# Minibinder mutations against a winged helix-turn-helix protein from *Paenibacillus macerans*

Target, a winged helix-turn-helix domain-containing protein (possibly one domain of it): MKNDLPCALSHSEILLLTRLTENLGHIVRYNELLSVLFTEISVSDLQVYISRLRKKIEENPRKPKYLISIKGIGYMLMANRK

Starting binder, a minibinder: MSEEEELAELASAFHSELKEAIRTKSKSEEMKERLREAYRKLMEFLKGDPELAKIYEIVQGPRVEEVLSQ

Modelled complex:
Amino acid sequence: MKNDLPCALSHSEILLLTRLTENLGHIVRYNELLSVLFTEISVSDLQVYISRLRKKIEENPRKPKYLISIKGIGYMLMANRK
Amino acid sequence: MSEEEELAELASAFHSELKEAIRTKSKSEEMKERLREAYRKLMEFLKGDPELAKIYEIVQGPRVEEVLSQ
């Protein structure tokens, strides 16, 4: 493993991942994810944070294995999909 | 029981203990031991998925340590 995951996570990214791990394998709705952030953001802004997270935790951010989008509903962190 | 079901049960048990411990002002040694054991079991299971284990250690590990230090 050559990626150094901990050195790149922002405070907001840690907050999002904390809620996602709390609900591992279950959908976390957009509003619940937004509620853990301390800034005014929209669902579209959340997509930017998710994109940044994927670049840090996924081998291929365009084909995520862990951080899955559930269209129109929210996001889910899950075990490696095979 | 499938591996997905076992992971879900272990994660649920851990997060239930952590949530209760965070909400409780007077943290008993029994509560701390239950949390420690639930986390240990979950992390042992996650050894088969090192990336997910690392995510948990980064985001949940400090919360566990905060509870155990009280």

Every structure here is modelled, and every verdict on a mutation reflects a predicted interface, not a measured affinity.

## L7V and Y56F

For the binder in complex with the target, the L7V and Y56F double mutant is predicted to be an affinity-neutral change. The starting design stays the running best. Position 7 is in the binder's first helix, where Leu7 packs against the target's Leu24. Val7 keeps that contact and also reaches the target's Ala79. Position 56 is in the third helix, where Tyr56 hydrogen-bonds to the backbone of the target's Thr21 and packs on Thr21 and Leu24. Phe56 keeps the packing but loses the hydrogen bond. Perhaps the aromatic ring matters more here than the hydroxyl, though Val7 could be masking a small cost.

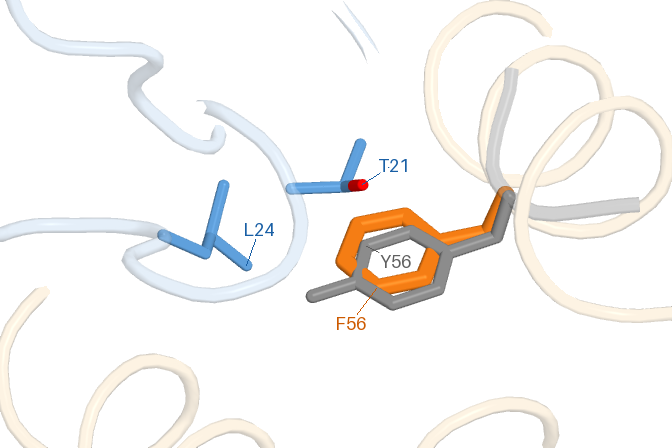
Close-up of Y56F beside the target's Thr21 and Leu24, with the old side chain in gray, the new one in orange and the target's residues in blue. Only one of the repeated predictions is pictured each time, with dashes for its possible hydrogen bonds; the discussion ignores those that don't recur across predictions.

## L52W

L52W is predicted to be strongly unfavorable for binding, and the running best is unchanged. Leu52 sits in the binder's third helix and touches four target residues at once: Leu24, Tyr66, Leu77 and Ala79. That makes it a central nonpolar contact. With Trp52, the model no longer settles on a reliable placement, so there are no new contacts to compare. A likely reason is size: tryptophan is much bulkier than leucine and may not fit a space already lined on several sides.

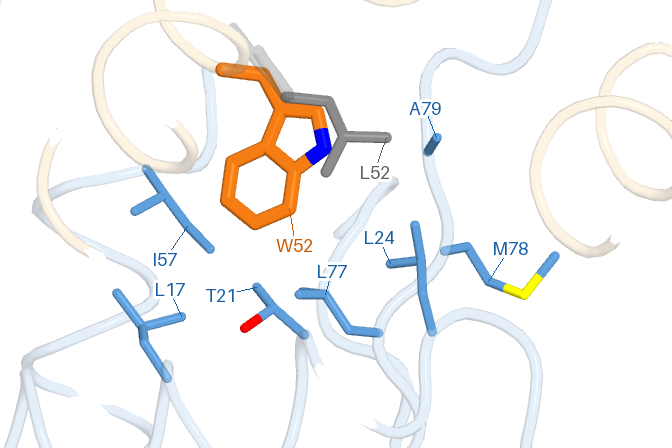
Close-up of L52W with the target's Leu17, Thr21, Leu24, Ile57, Leu77, Met78 and Ala79.

## I58E

The predicted interface for I58E against the target is likely worse than that of the running best, which is kept. Ile58, in the third helix, packs on the target's Pro6. Glu58 packs on the target's Leu9 instead. The change also reaches other binder residues: Glu51 now has a like charge close by and forms a hydrogen bond to the target's Tyr66, while Val59 loses its contact with the target's Thr21. The simplest inference is that a charged side chain is a poor replacement for a nonpolar one beside proline and leucine.

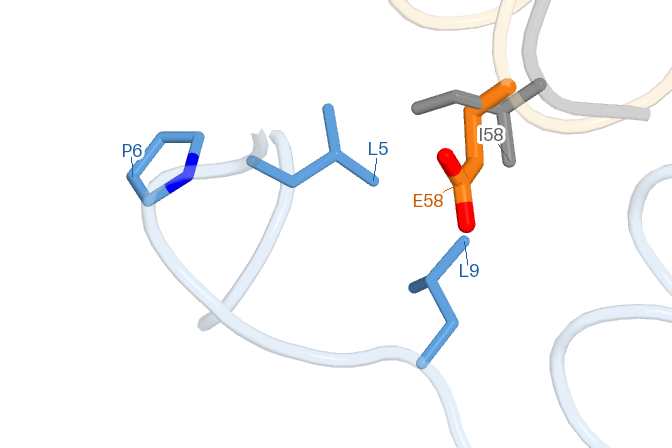
Close-up of I58E near the target's Leu5, Pro6 and Leu9.

## L7Y

L7Y and binding to the target: the predicted direction is downward, and steeply so. The running best remains the starting design. Leu7 packs on the target's Leu24 from the first helix. Tyr7 gives up that contact and packs on the target's Ala79. The larger, more polar side chain therefore trades a leucine neighbor for a smaller alanine. Losing the contact with Leu24 probably contributes, since Val7, in the earlier double mutant, keeps it without an overall predicted loss.

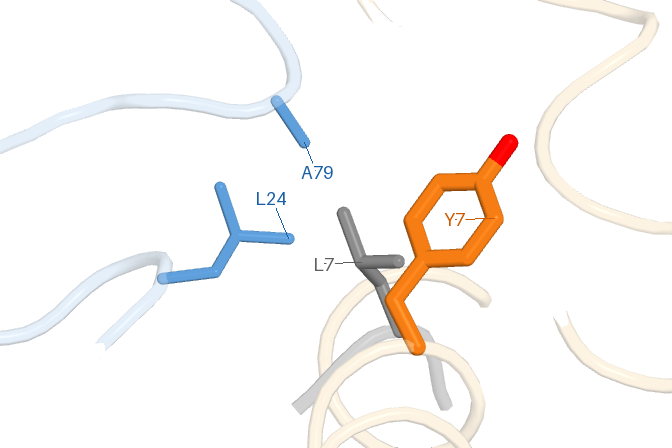
Close-up of L7Y with the target's Leu24 and Ala79.

## Y56H

For the binder in complex with the target, the Y56H mutant is predicted to be an affinity-reducing change, so the running best stands. Tyr56 combines a hydrogen bond to the backbone of the target's Thr21 with packing on Thr21 and Leu24. His56 keeps only the packing on Thr21. Histidine is aromatic too, but its ring is smaller and more polar than that of tyrosine or phenylalanine, which may make it a weaker partner for the nonpolar Leu24.

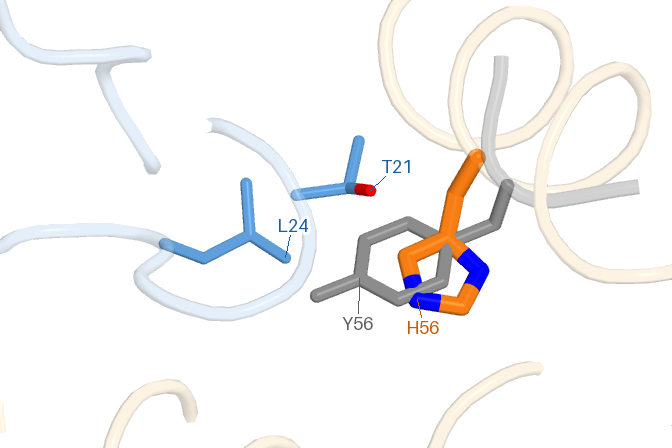
Close-up of Y56H with the target's Thr21 and Leu24.

## L52N

L52N is predicted to be highly unfavorable for binding, and the running best does not change. This mutation returns to the third-helix leucine that packs on the target's Leu24, Tyr66, Leu77 and Ala79. Asn52 has no dependable modelled placement, so its contacts cannot be read. Polarity offers a reasonable explanation: asparagine puts an amide where the surroundings are largely nonpolar. Taken with L52W, the result suggests that neither a much bulkier side chain nor a polar one can stand in for leucine here.

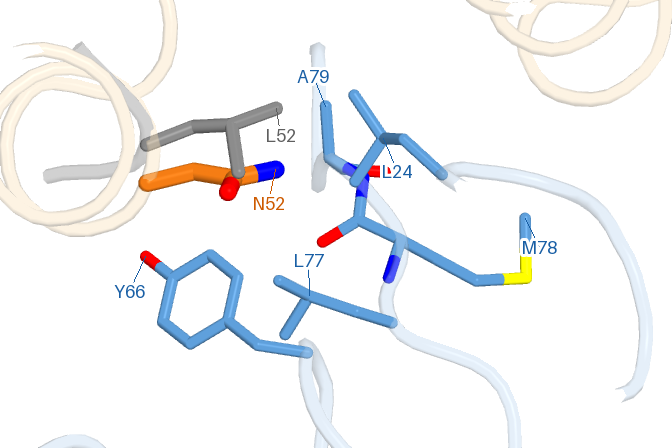
Close-up of L52N with the target's Leu24, Tyr66, Leu77, Met78 and Ala79.

## R63A

The predicted interface for R63A against the target is likely worse than that of the running best, which carries on unchanged. Arg63 lies toward the end of the third helix. It forms a salt bridge with the target's Glu22 and packs on the target's Thr18. Ala63 makes no lasting contact with the target, and Val59 on the binder also loses its contact with Thr21. The likely cost is the missing positive charge opposite Glu22, because alanine is small and neutral.

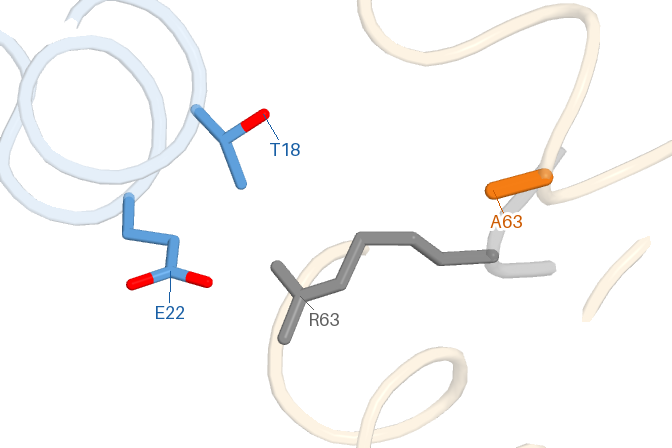
Close-up of R63A with the target's Thr18 and Glu22.

## E4D and H15W

E4D and H15W together and binding to the target: the predicted direction is upward. The double mutant becomes the running best, and both mutations are carried forward. Both positions are in the first helix. Glu4 has no lasting target contact, whereas Asp4 forms a salt bridge with the target's Arg81. His15 hydrogen-bonds to the backbone of the target's Thr21 and packs on Glu22; Trp15 keeps only the packing. The new pairing of opposite charges at Asp4 is a plausible source of the gain, but the two mutations are not tested separately.

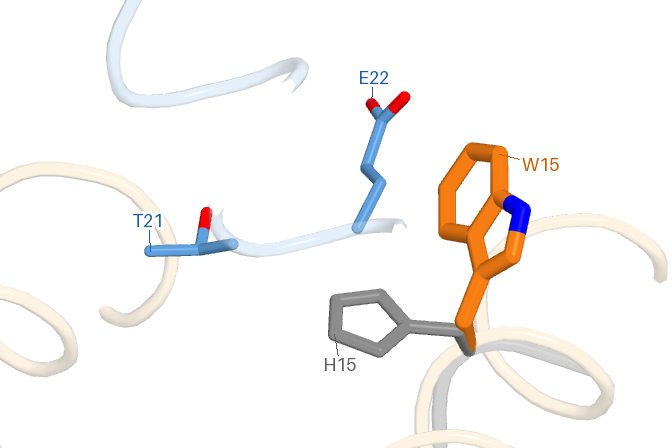
Close-up of H15W with the target's Thr21 and Glu22.

## E51G

For the binder in complex with the target, the E51G mutant is predicted to be an affinity-enhancing change. It becomes the running best, so Gly51 is carried forward. Glu51, at the start of the third helix, packs on the target's Tyr66, and Gly51 hardly contacts it. Elsewhere on the binder, Ile55 gains packing on the target's Leu77, while Ile58 loses Pro6 and Gln60 loses a hydrogen bond to the backbone of Thr18. These contacts do not clearly explain the improvement. The new nonpolar contact at Ile55 may help.

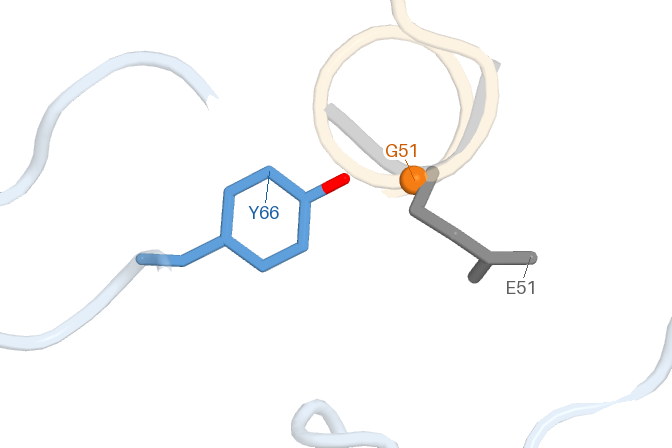
Close-up of E51G beside the target's Tyr66.

## A8L

A8L is predicted to be favorable for binding. The mutant replaces the running best, and Leu8 is carried forward. Ala8, in the first helix, makes no lasting contact with the target. Leu8 packs on the target's Leu24, alongside the contact that Leu7 already makes there. Ile58 loses its packing on the target's Leu5 in the same model. The likely benefit is extra nonpolar surface against Leu24, which a small alanine does not supply.

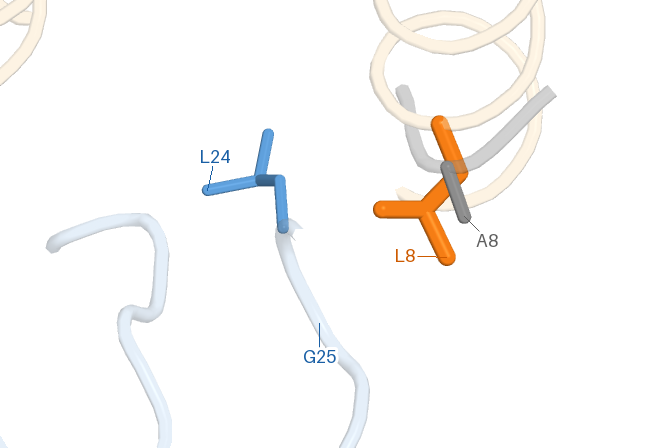
Close-up of A8L with the target's Leu24 and Gly25.

## Y56E

The predicted interface for Y56E against the target is likely far worse than that of the running best, which is retained. Tyr56 still bonds to the backbone of the target's Thr21 and packs on Thr21 and Leu24. With Glu56, the model gives no trustworthy placement, so no replacement contacts can be described. A reasonable inference is that a negative charge with no aromatic ring suits the neighborhood of Leu24 badly.

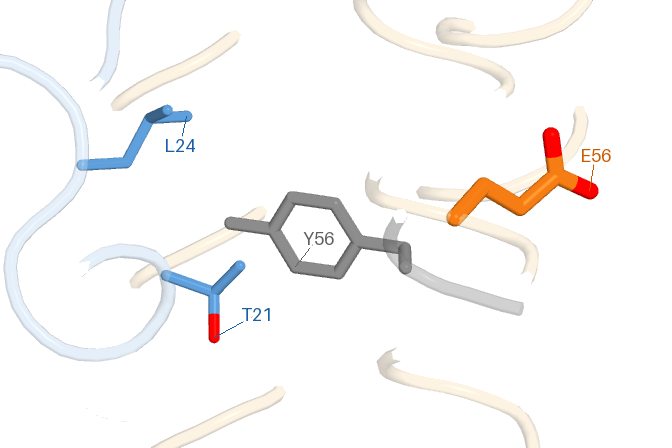
Close-up of Y56E, laid onto the earlier design's pose, with the target's Thr21 and Leu24.

## R63N

R63N and binding to the target: the predicted direction is downward, and the running best is kept. In the current design Arg63 contributes a salt bridge with the target's Glu22. Asn63 makes no lasting contact with the target. Asparagine is polar but uncharged, so it cannot restore the charge pairing. As R63A is also predicted to be worse, polarity alone does not appear to be enough at this position.

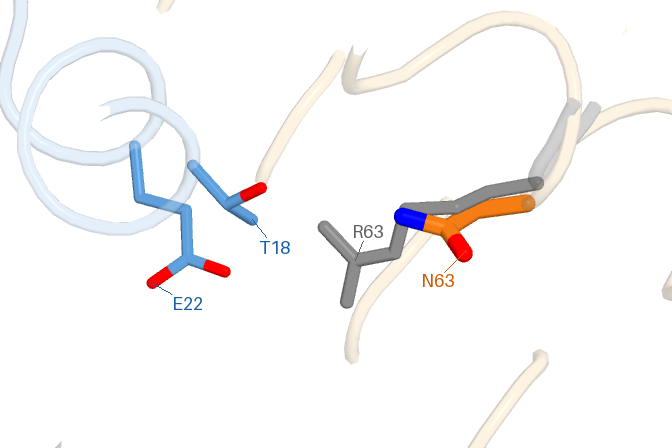
Close-up of R63N with the target's Thr18 and Glu22.

## Q60Y

For the binder in complex with the target, the Q60Y mutant is predicted to be a strongly affinity-reducing change. The running best stays in place. Gln60, in the third helix, hydrogen-bonds to the target's Thr21. Tyr60 keeps that bond and adds packing on Thr21, so the local contacts look fuller. Around it, though, Asp4 loses its salt bridge with Arg81, Ala11 loses Leu24 and Val59 loses Thr21. New contacts from Phe45 and Asp49 to the target's Asn80 and Arg81 do not rescue the prediction. The added bulk may disturb the surrounding fit.

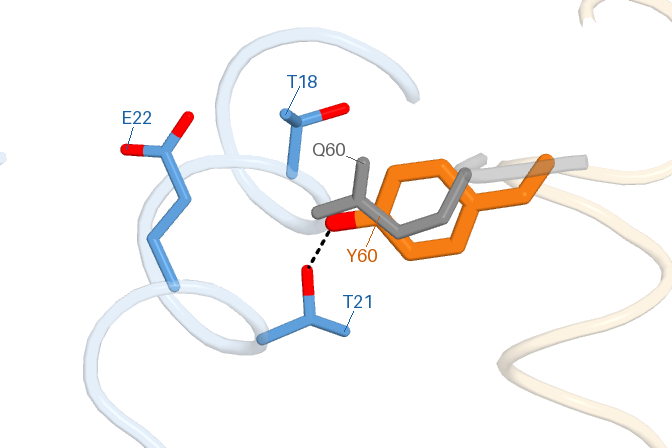
Close-up of Q60Y with the target's Thr18, Thr21 and Glu22.

## V59F

V59F is predicted to be very unfavorable for binding, and the running best is unchanged. Val59 packs from the third helix on the target's Leu17, Thr18 and Thr21. Phe59 keeps Leu17, picks up Leu9 and loses both threonines. Trp15 now packs on Thr18 and Thr21, but Gln60 loses its hydrogen bond to Thr21 and Arg63 its salt bridge with Glu22. Phenylalanine is nonpolar like valine, so size is the more likely problem.

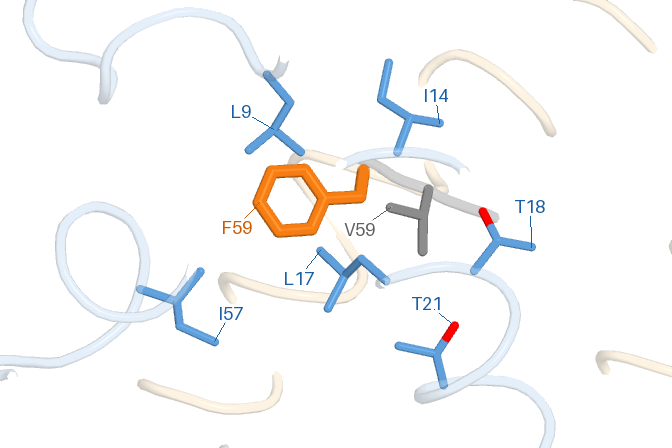
Close-up of V59F with the target's Leu9, Ile14, Leu17, Thr18, Thr21 and Ile57.

## W15F and E29P

The predicted interface for W15F with E29P is likely far worse than that of the running best, which is kept. Trp15 packs on the target's Glu22; Phe15 packs on both Thr21 and Glu22. Position 29, in the second helix, has no lasting target contact before or after the change. Ala11 does lose its contact with Leu24, but the contacts do not account for so large a drop. Proline often disrupts helices, so E29P may be harming the binder's own fold. The pair leaves the effect of W15F unresolved.

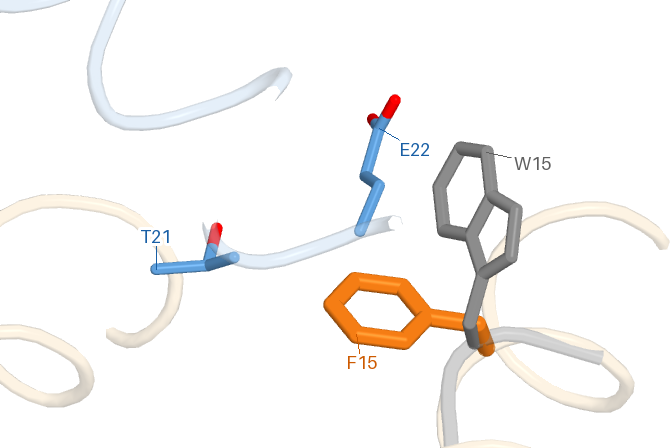
Close-up of W15F with the target's Thr21 and Glu22.

## Y56V

Y56V and binding to the target: the predicted direction is downward, so the running best is retained. Val56 still packs on the target's Thr21 and Leu24, but lacks the hydrogen bond to Thr21's backbone. Elsewhere, Asp4 loses its salt bridge with Arg81, and Leu8 shifts from Leu24 to Gly25 and His26. Valine is nonpolar but smaller than tyrosine and has no ring, which may leave this part of the interface less well filled.

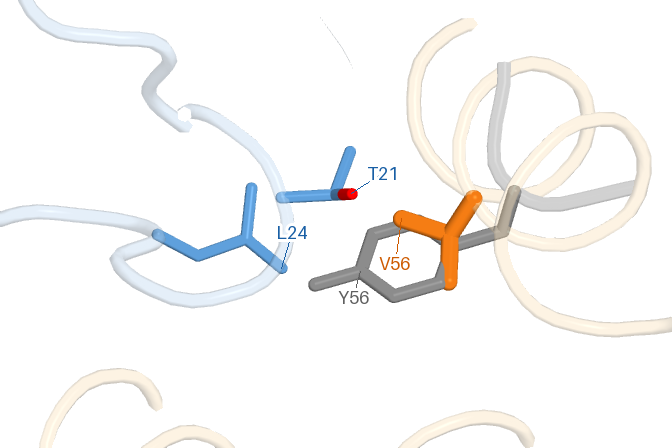
Close-up of Y56V with the target's Thr21 and Leu24.

## Y56G

For the binder in complex with the target, the Y56G mutant is predicted to be a severely affinity-reducing change, and the running best stands. Replacing Tyr56 removes the whole side chain that packs on the target's Thr21 and Leu24 and bonds to Thr21's backbone. The model finds no reliable placement for Gly56. The inference is simple: glycine has no side chain with which to fill the space that the aromatic ring occupies.

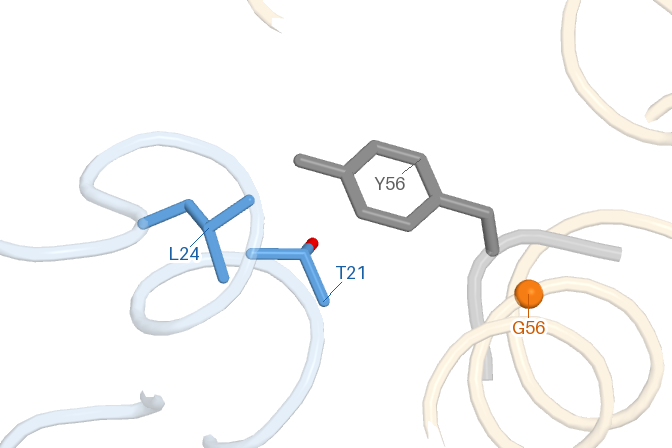
Close-up of Y56G with the target's Thr21 and Leu24.

## L7Q and D49E

L7Q combined with D49E is predicted to be unfavorable for binding, leaving the running best as it was. Gln7 packs on the target's Leu24, Met78 and Ala79 and bonds to Ala79's backbone. Asp49, in a loop, bonds to Tyr66 and to the backbone of Asn80; Glu49 keeps the Tyr66 bond, loses the one to Asn80 and gains a salt bridge with Lys65. Despite these local gains, Asp4 loses Arg81 and Leu8 loses Leu24. Those losses may outweigh them, but neither mutation can be blamed individually.

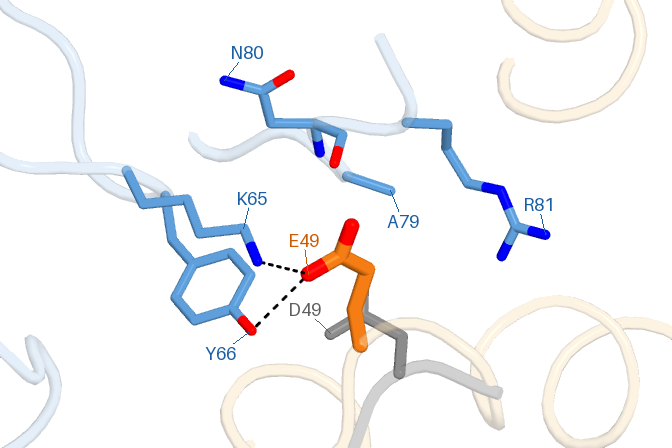
Close-up of D49E with the target's Lys65, Tyr66, Ala79, Asn80 and Arg81.

## L7A and I55S

The predicted interface for L7A with I55S is likely far worse than that of the running best, which remains unchanged. Leu7 packs on the target's Leu24, and Ile55, in the third helix, packs on Leu17, Ile57 and Leu77. Neither Ala7 nor Ser55 has a dependable modelled placement. Both mutations remove nonpolar surface, and serine adds polarity, so a weaker interface is plausible. The separate contributions remain unknown.

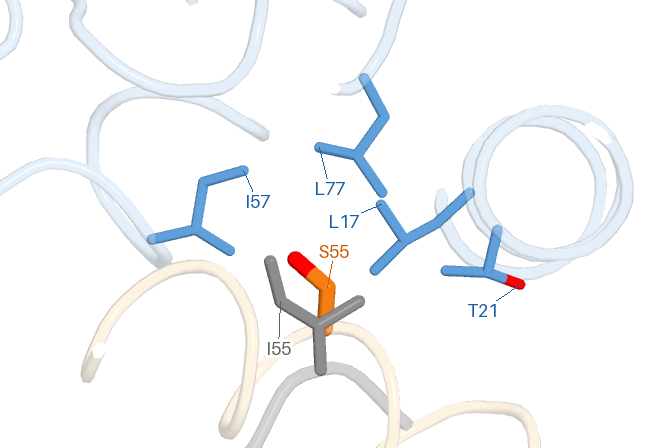
Close-up of I55S with the target's Leu17, Thr21, Ile57 and Leu77.

## The overall best design

The overall best is the A8L mutant, which also carries E4D, H15W and E51G. It is predicted to be far better than the starting design, and its modelled interface is confident.

Best binder sequence: MSEDEELLELASAFWSELKEAIRTKSKSEEMKERLREAYRKLMEFLKGDPGLAKIYEIVQGPRVEEVLSQ

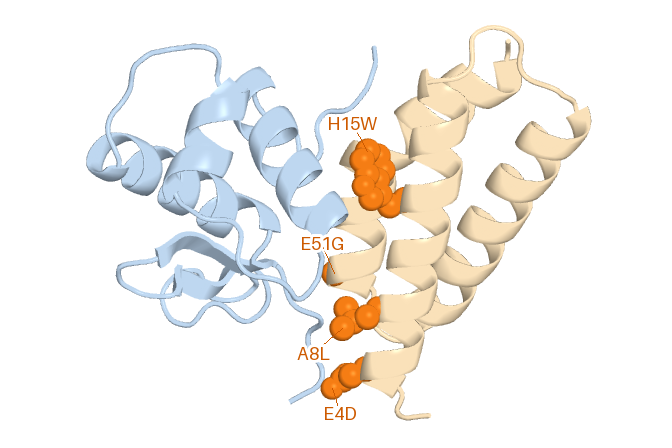
The whole complex, with the target in pale blue, the binder in pale orange and the side chains that differ from the start, at positions 4, 8, 15 and 51, as orange spheres.

## What this target wants from a binder

The predictions favor a nonpolar third-helix face against the target's Leu17, Leu24, Ile57 and Leu77. Position 52 wants leucine: both bulky tryptophan and polar asparagine fare far worse. Position 59 favors compact valine over phenylalanine. Position 58 favors isoleucine over glutamate. Ile55 looks useful, but its only replacement is tested alongside L7A.

Position 56 favors a large aromatic side chain. Tyrosine is the safe choice and phenylalanine appears tolerable, though only in a double mutant; histidine, valine, glutamate and glycine are all predicted to be worse.

On the first helix, leucine suits position 8, next to the target's Leu24. Leucine also suits position 7, where tyrosine is best avoided and valine may be acceptable.

Charge matters at the edges. Arginine at position 63 faces the target's Glu22, and neither alanine nor asparagine replaces it well. Aspartate at position 4 can pair with the target's Arg81, but its benefit is not separated from that of Trp15. Asp49 is worth keeping, although its glutamate replacement is tested only with L7Q.

Gln60 is better left alone than enlarged to tyrosine. Glycine is favored over glutamate at position 51, for reasons the contacts leave open. More broadly, an extra local contact is no guarantee of a better predicted interface if neighboring contacts are lost.